The surface this binder covers is a mostly apolar patch on two helices of the target, one early in the chain and one near its end, with positively charged arginines at its edges. The target is an HTH hxlR-type domain-containing protein from Alphaproteobacteria; proteins of this family are typically DNA-binding transcription regulators. The binder is a nanobody, a single antibody domain that makes contact mainly through three loops, CDR1 to CDR3. Everything said here about structure and binding comes from computer prediction, not from experiment.

Target sequence: MGGRYKLHILCVLHRGPLRFGEIGRSLVKGCLGKPITPRILSRELKDMTELGLLHRKEYPVVPKRVEYSLAPRGKALLPILTEIVRWGATGAHEDILEVPQNRH
Starting binder sequence: EVKLVESGGGLVQPGGSLRLSCAASGSISRLYLMGWYRQTPGKQRDLVADISVVGWELYGDSVKGRFTISRDNTKNTVYLQMNSLKPEDTAVYYCYGIDFDLRPYWGQGTQVTVSS

Here is the predicted structure of the unmutated complex.
């Protein structure tokens, strides 16, 4: 549960800062038939900020504007996670990834 | 629920080009990783190329410089442009994808044959 949203949040923030609602809308398509609730999204963003993966910025404007962006540690984590996913996909046909009938 | 459907395989002469496409059918908003493996009879599948949702590409050594992978996230489609094809590229090419829950998906494969 926690891992799937965090990876997706890292990905949607890859191109730059987003506001809470923009992140939520971007995640809806990634959650097949189950959109992320605002309560869960708020918790994930708080957790990731406390982990040093995100920056939360308030702009000095009216009405208040709050944006989230990848901190340097969050930017660095994405390629590492990608290599872990690739490693799981390319092994000696371990059950991590099902391989069609060709090895039989 | 979710199927990957390849197209674009066929017979081509050495030095020729082909473009493979693979589209995710069903309600996949985005796959984290999409790519291609290939297999010749009697051998294990080899990575050809893959590309992440943010555009990071990886190529197998034997195809680097000749093949180009790309993806269209709005269509959940990955493309493989294969140039300067050699007889050694003859194989069944399988599309694969991995979602954000790390679940794998495989296509049924498309035959590519490079022969005079």
């Amino acid at each position: 549960m926690g891992g799937r949203y965090k990876l997706h949040i890292l990905c949607v923030l890859h191109r730059g800062p987003l506001r809470f609602g923009e992140i939520g809308r971007s995640l809806v398509k990634g959650c097949l038939g189950k959109p992320i609730t605002p309560r869960i999204l708020s918790r994930e963003l708080k957790d990731m900020t406390e982990l040093g993966l995100l920056h939360r910025k308030e702009y000095p404007v009216v009405p208040k504007r709050v944006e989230y962006s990848l901190a340097p540690r969050g930017k660095a984590l994405l390629p590492i996670l990608t290599e872990i996913v690739r490693w799981g996909a390319t092994g000696a046909h371990e059950d991590i990834l099902e391989v069609p009938q060709n090895r039989h | 629920e979710v199927k990957l459907v390849e197209s674009g395989g066929g017979l081509v002469q050495p030095g020729g080009s082909l473009r493979l496409s693979c589209a995710a059918s069903g309600s996949i908003s985005r796959l984290y990783l999409m790519g291609w493996y290939r297999q010749t009879p009697g051998k294990q599948r080899d990575l050809v190329a893959d590309i992440s949702v943010v555009g990071w590409e990886l190529y197998g050594d034997s195809v680097k410089g000749r093949f180009t992978i790309s993806r269209d996230n709005t269509k959940n489609t990955v493309y493989l442009q294969m140039n300067s094809l050699k007889p050694e590229d003859t194989a069944v090419y399988y599309c694969y994808g991995i979602d954000f829950d790390l679940r794998p998906y495989w296509g049924q494969g498309t035959q590519v044959t490079v022969s005079s």

Residues are numbered sequentially along each chain. In the starting model, the binder's Tyr32 (CDR1) and Phe100 (CDR3) sit on the apolar patch around the target's Leu7 and Cys11. Val53, Val54 and Trp56 (CDR2) extend that contact. Two acids pair with arginines: Asp50 (CDR2) with the target's Arg86, and Asp101 (CDR3) with its Arg4. This design is the first reference; a variant replaces it only if it is predicted to bind better.

Variant 1: positions 50 and 101

Problem: Asp50 to Asn and Asp101 to Lys change both acids that form salt bridges, with the target's Arg86 and Arg4. Does this pair leave the binding affinity intact?

Solution: No, predicted affinity drops, and the reference stays. The model places neither new side chain reliably. A likely reason is charge: Asn50 is neutral, and Lys101 would bring a positive charge towards Arg4.

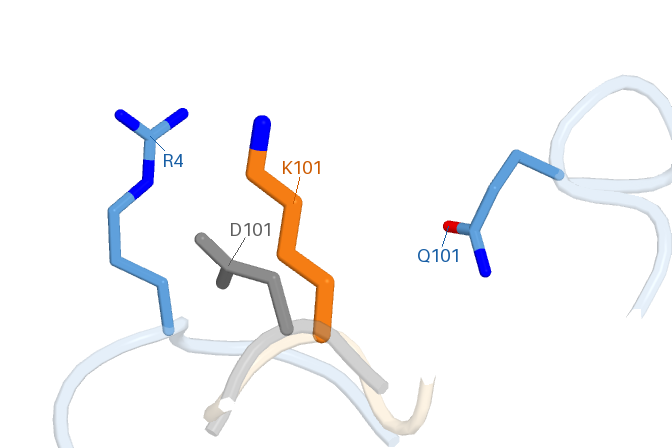
Asp101 to Lys, with the old side chain in gray, the new one in orange and the target's Arg4 and Gln101 in blue. In every panel, a dashed line is a polar contact in that particular model; some don't hold up in repeat predictions, and the text doesn't count them.

Variant 2: positions 50 and 96

Problem: Asp50 to Ile again removes the partner of the target's Arg86. Tyr96 to His changes a CDR3 residue that only grazes the target's Ala89. Would these mutations hurt how the binder sticks to the target?

Solution: Yes, they are predicted to hurt, and the reference stays. No dependable contacts are modelled for either new residue. Ile50 cannot pair with an arginine's charge, which probably contributes, though His96 may share the blame.

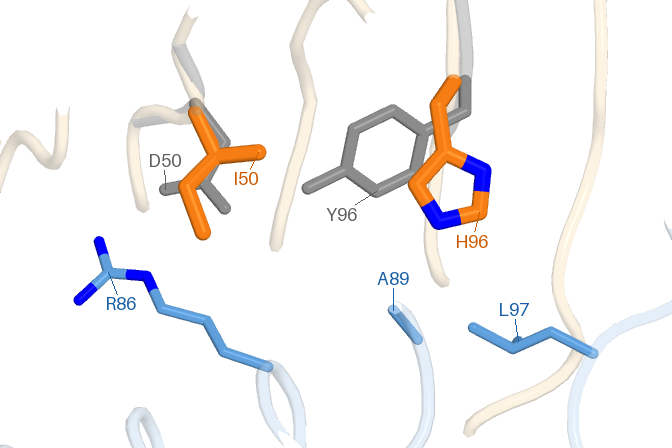
Asp50 to Ile and Tyr96 to His, laid onto the earlier design's pose, with the target's Arg86, Ala89 and Leu97.

Variant 3: positions 33 and 104

Problem: Leu33 in CDR1 rests against the target's Arg86, while Pro104 in CDR3 has no lasting contact. What's the verdict on Leu33 to Tyr with Pro104 to Ala?

Solution: Unfavourable, with weaker predicted binding; the reference stays. Neither new side chain has a trustworthy position, so the contacts leave the cause open.

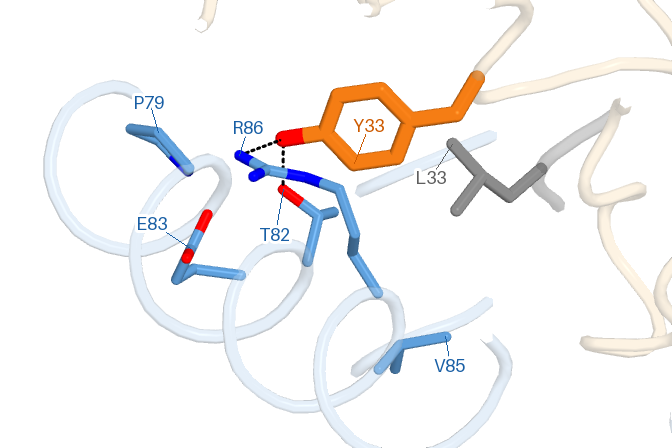
Leu33 to Tyr, with the target's Pro79, Thr82, Glu83, Val85 and Arg86.

Variant 4: positions 58 and 100

Problem: Leu58 in CDR2 lies against the target's Arg86, and Phe100 sits on its Leu7, His8 and Cys11. Is Leu58 to Ala plus Phe100 to Asp an upgrade?

Solution: No, a predicted downgrade, and the reference stays. The new contacts cannot be read with confidence. Asp100 would put a charge where an aromatic ring met a largely apolar surface, a plausible cause, but the trimmed Ala58 could also matter.

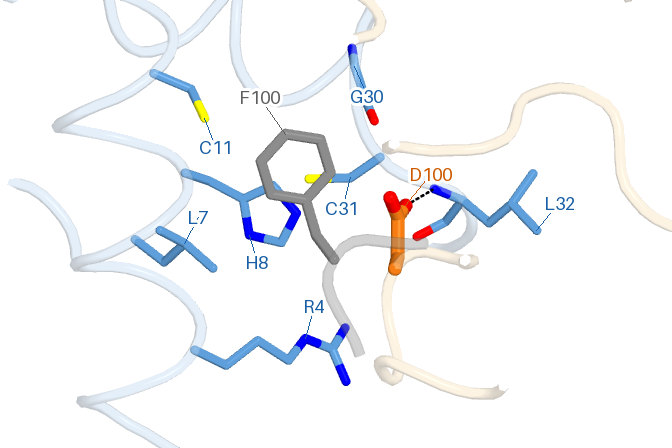
Phe100 to Asp, with the target's Arg4, Leu7, His8, Cys11, Gly30, Cys31 and Leu32.

Variant 5: positions 29 and 32

Problem: Tyr32 covers the target's Leu7, Cys11, Thr82 and Val85 and hydrogen-bonds to Thr82. Ser29, also in CDR1, has no steady contact. Would Ser29 to Arg with Tyr32 to Gln be a gain or a loss for binding to the target?

Solution: A loss, by prediction, so the reference stays. Neither replacement is placed with confidence. Gln32 is polar and has no ring to cover the apolar patch, which may explain the result.

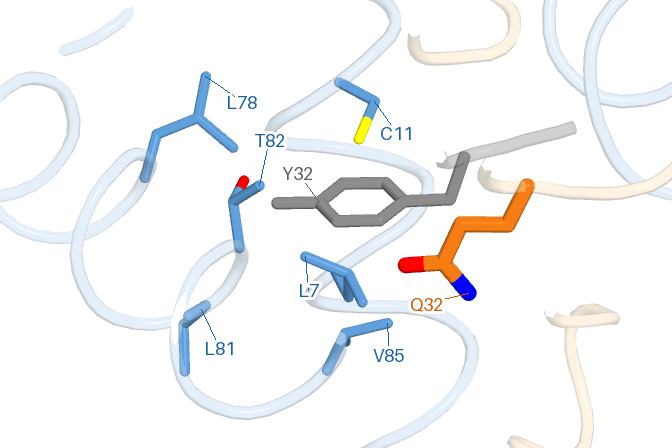
Tyr32 to Gln, with the target's Leu7, Cys11, Leu78, Leu81, Thr82 and Val85.

Variant 6: positions 30 and 52

Problem: Neither Arg30 (CDR1) nor Ser52 (CDR2) holds a steady contact with the target. I only have budget for variants that improve binding. Does Arg30 to Gly with Ser52 to Ile qualify?

Solution: It qualifies; predicted binding goes up by a large margin. Gly30 and Ile52 are carried forward in the new reference. Ile52 now rests on the target's Thr82, and the binder's Val54 gains contact with Leu78. The added apolar contact is a likely contributor, but Gly30 changes at the same time and its share is unknown.

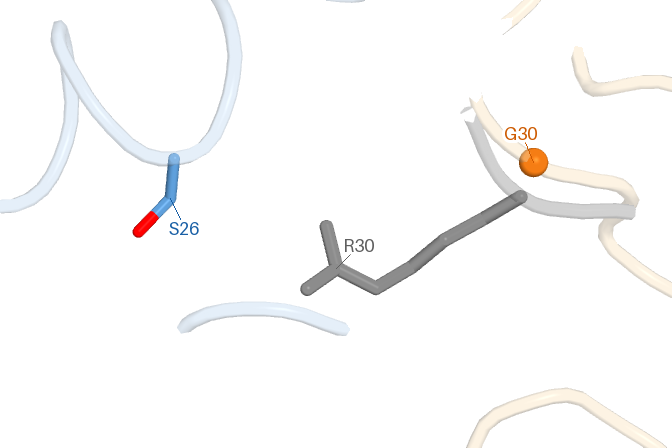
Arg30 to Gly, with the target's Ser26.

Variant 7: positions 33, 58 and 100

Problem: In the new reference, Leu33 lightly touches the target's Val85 and Arg86, Leu58 lies on Arg86, and Phe100 covers Leu7, His8, Cys11 and Cys31. Do Leu33 to Ile, Leu58 to Ala and Phe100 to Lys leave the binding affinity intact?

Solution: No, predicted affinity falls a long way, and the reference stays. None of the three new residues has a reliable placement. Lys100 swaps a ring for a charge on an apolar surface, probably part of the cost.

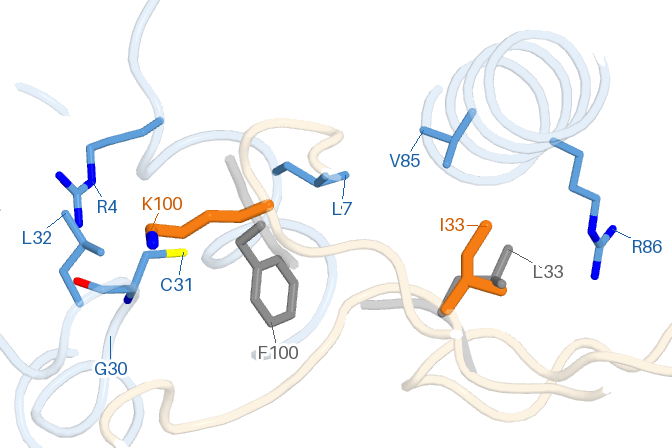
Phe100 to Lys and Leu33 to Ile, laid onto the earlier design's pose, with the target's Arg4, Leu7, Gly30, Cys31, Leu32, Val85 and Arg86.

Variant 8: positions 27, 57 and 102

Problem: Ser27 (CDR1) has no steady contact, Glu57 (CDR2) skims the target's Arg86, and Leu102 (CDR3) skims Leu7 and Val85. Would Ser27 to Tyr, Glu57 to Trp and Leu102 to Phe hurt how the binder sticks to the target?

Solution: Yes, they are predicted to hurt; the reference stays. Yet contacts appear: Tyr27 meets the target's Leu32, Phe102 settles on Leu7 and Val85, and the binder's Tyr96 reaches Ala89. Trp57 still only skims Arg86. The whole pose shifts, and a hydrogen bond from Trp56's backbone to Arg86 disappears. That loss may matter, but it is not a full explanation.

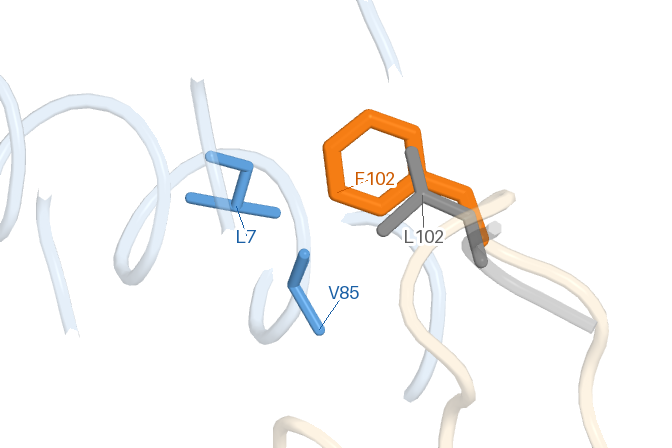
Leu102 to Phe, with the target's Leu7 and Val85.

Variant 9: positions 27 and 32

Problem: Ser27 is still without a steady contact. Tyr32 covers the target's Leu7, Cys11, Thr82 and Val85, with hydrogen bonds to Thr82's side chain and backbone. What's the verdict on Ser27 to Arg with Tyr32 to Leu?

Solution: Unfavourable: binding is predicted to weaken, and the reference stays. Leu32 keeps only Val85, and Arg27 finds nothing steady. The binder's Phe100 loses Leu7 and Cys31, while Leu33 gains Arg86. Leu is apolar but smaller than Tyr and ringless, so it probably covers the patch less well.

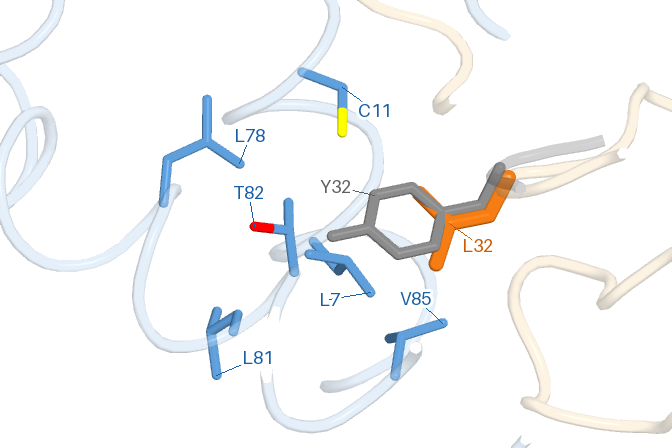
Tyr32 to Leu, with the target's Leu7, Cys11, Leu78, Leu81, Thr82 and Val85.

Variant 10: positions 100 and 101

Problem: Phe100 lies on the target's Leu7, His8, Cys11 and Cys31, and its neighbour Asp101 forms a salt bridge with Arg4. Is Phe100 to Thr with Asp101 to Glu an upgrade?

Solution: No, a severe downgrade by prediction, and the reference stays. The new contacts are too uncertain to use. Thr100 is small and polar, a poor substitute for an apolar ring, while Glu101 keeps the charge but is longer. The two effects cannot be separated.

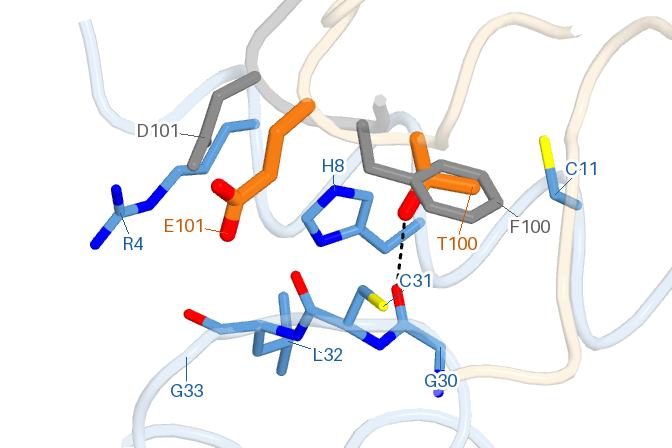
Phe100 to Thr and Asp101 to Glu, with the target's Arg4, His8, Cys11, Gly30, Cys31, Leu32 and Gly33.

Variant 11: positions 29 and 32

Problem: Ser29 hydrogen-bonds to the backbone of the target's Lys29, and Tyr32 has the contacts described in Variant 9. Would Ser29 to Ala with Tyr32 to Phe be a gain or a loss for binding to the target?

Solution: A gain, by prediction. Ala29 and Phe32 are carried forward in the new reference. Phe32 keeps all four packing contacts without Tyr32's hydrogen bonds, and Ala29 lightly touches the target's Leu32. The ring's apolar contact may matter more here than the hydroxyl, though Ala29's share is unknown.

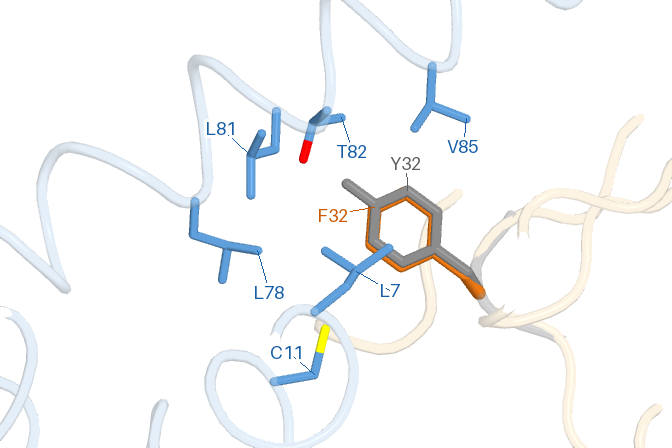
Tyr32 to Phe, with the target's Leu7, Cys11, Leu78, Leu81, Thr82 and Val85.

Variant 12: positions 28, 29 and 104

Problem: Ile28 (CDR1) grazes the target's Lys29, Cys31 and Leu32, Ala29 grazes Leu32, and Pro104 touches nothing steadily. I only have budget for variants that improve binding. Do Ile28 to Leu, Ala29 to Trp and Pro104 to Val qualify?

Solution: They don't; predicted binding is flat, and the reference stays. Trp29 now lies on the target's Lys29, and the binder's Leu102 gains Val85 as the pose shifts. Leu28 and Val104 have no steady contact. The extra contacts bring no predicted benefit, and nothing in the model says why.

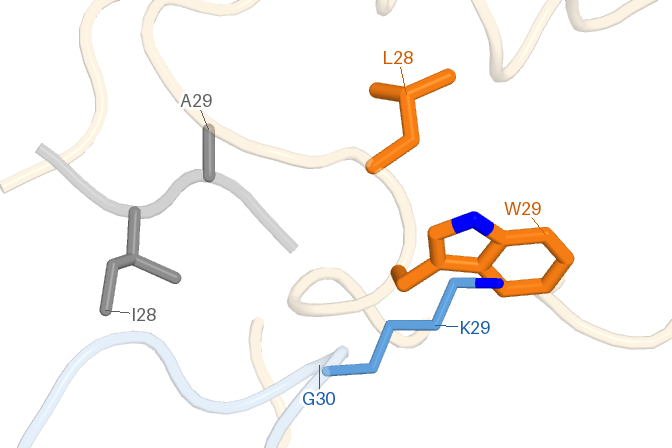
Ala29 to Trp and Ile28 to Leu, with the old binder laid onto the new pose and the target's Lys29 and Gly30.

Variant 13: positions 28, 54 and 101

Problem: Ile28 grazes the same three residues as before, Val54 (CDR2) sits on the target's Cys11, His14 and Leu78, and Asp101 pairs with Arg4. Do Ile28 to Tyr, Val54 to Phe and Asp101 to Glu leave the binding affinity intact?

Solution: No, predicted affinity drops sharply; the reference stays. Phe54 keeps Val54's three contacts, and Glu101 keeps the salt bridge. The binder's Tyr37 and Tyr96 even gain Ala89, but Tyr28 has no steady contact and Phe32 loses Val85. These changes look too small to account for so large a drop.

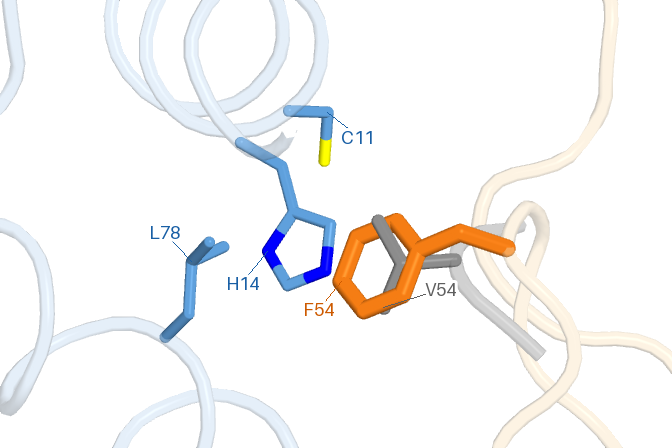
Val54 to Phe, with the target's Cys11, His14 and Leu78.

Variant 14: positions 32 and 57

Problem: Phe32 covers the target's Leu7, Cys11, Thr82 and Val85, while Glu57 skims Arg86. Would Phe32 to Asn with Glu57 to Pro hurt how the binder sticks to the target?

Solution: Yes, it is predicted to hurt badly, and the reference stays. Neither new residue is modelled with confidence. Asn32 is small and polar where the patch had an apolar ring, a likely cause, though Pro57 is not cleared by this test.

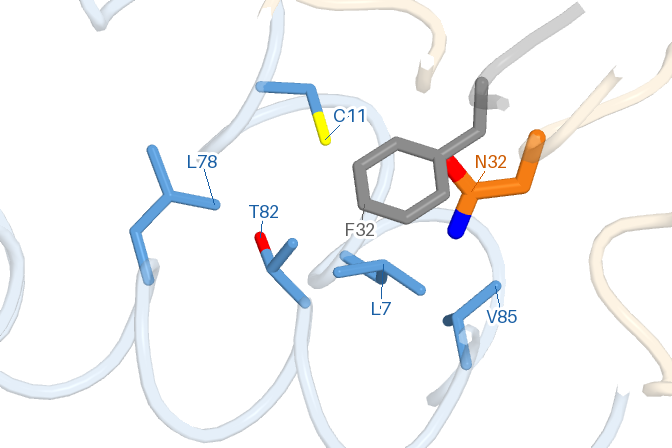
Phe32 to Asn, with the target's Leu7, Cys11, Leu78, Thr82 and Val85.

Variant 15: positions 52 and 100

Problem: Ile52 rests on the target's Thr82, and Phe100 on Leu7, His8 and Cys11. What's the verdict on Ile52 to Met with Phe100 to Ser?

Solution: Unfavourable, with far weaker predicted binding; the reference stays. The model offers no reliable contacts for the new pair. Ser100 is too small and polar to replace the ring's apolar contact, which probably weighs heavily. Met52's effect remains unknown.

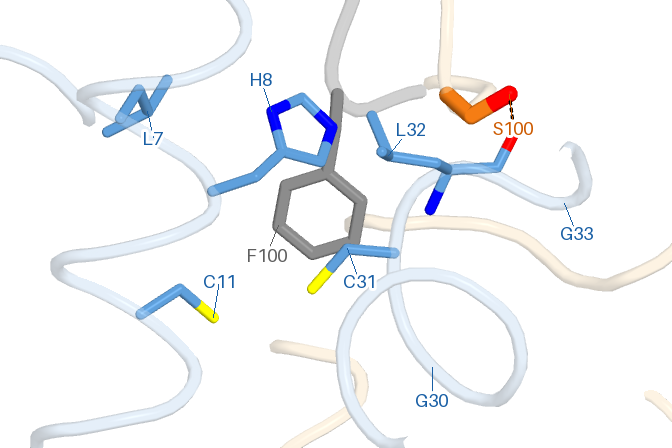
Phe100 to Ser, with the target's Leu7, His8, Cys11, Gly30, Cys31, Leu32 and Gly33.

Variant 16: positions 57, 58 and 104

Problem: Glu57 skims the target's Arg86, Leu58 lies against it, and Pro104 has no steady contact. Is the set Glu57 to Pro, Leu58 to Arg and Pro104 to Lys an upgrade?

Solution: Yes, a predicted upgrade, and all three mutations are carried forward. Pro57 still skims Arg86. Arg58 lies against Arg86 despite the like charges, and Lys104 lightly touches Gly88 and Ala89. The binder's Arg45 loses His93. These contacts do not explain the gain, and no single mutation can claim it.

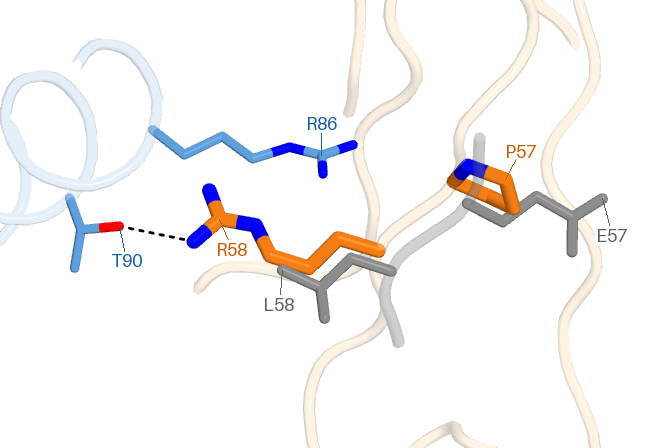
Leu58 to Arg and Glu57 to Pro, with the target's Arg86 and Thr90.

What this target wants from a binder

The last reference is the best design overall, predicted to bind far better than the start. It carries Ala29, Gly30, Phe32, Ile52, Pro57, Arg58 and Lys104.

Final binder sequence: EVKLVESGGGLVQPGGSLRLSCAASGSIAGLFLMGWYRQTPGKQRDLVADIIVVGWPRYGDSVKGRFTISRDNTKNTVYLQMNSLKPEDTAVYYCYGIDFDLRKYWGQGTQVTVSS

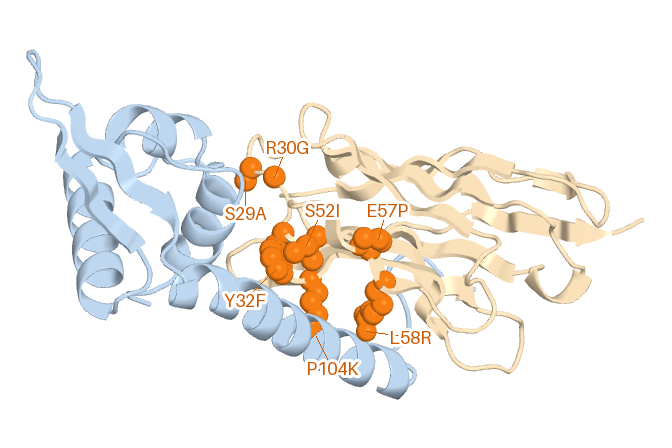
The whole final complex, target in pale blue and binder in pale orange, with the side chains that differ from the start as orange spheres.

The predictions favor a broad apolar face with acids at its edges. At position 32, they favor an aromatic ring on the target's Leu7, Cys11, Thr82 and Val85: Phe appears in the better design, while Gln, Leu and Asn all appear in losing variants. Position 100 also seems to need its Phe, since Asp, Lys, Thr and Ser all accompany losses. Every one of these tests included another mutation, so the pattern is stronger than any single case.

Asp50 and Asp101 are best kept opposite Arg86 and Arg4. Both replacements at 50 lose, as do Lys and Glu at 101, though always in company; Glu101 loses even where its salt bridge survives. In CDR2, Ile52 on Thr82 is favored, alongside Val53, Val54 and Trp56 on the apolar patch. Of these last three, only Val54 is tested, and its change to Phe comes within a losing set.

Position 58 accepts Arg beside Arg86, a reminder that a simple charge rule can fail. Positions 29 and 104 look more tolerant. The main things to avoid are small, polar or charged side chains at 32 and 100, and the loss of either acid.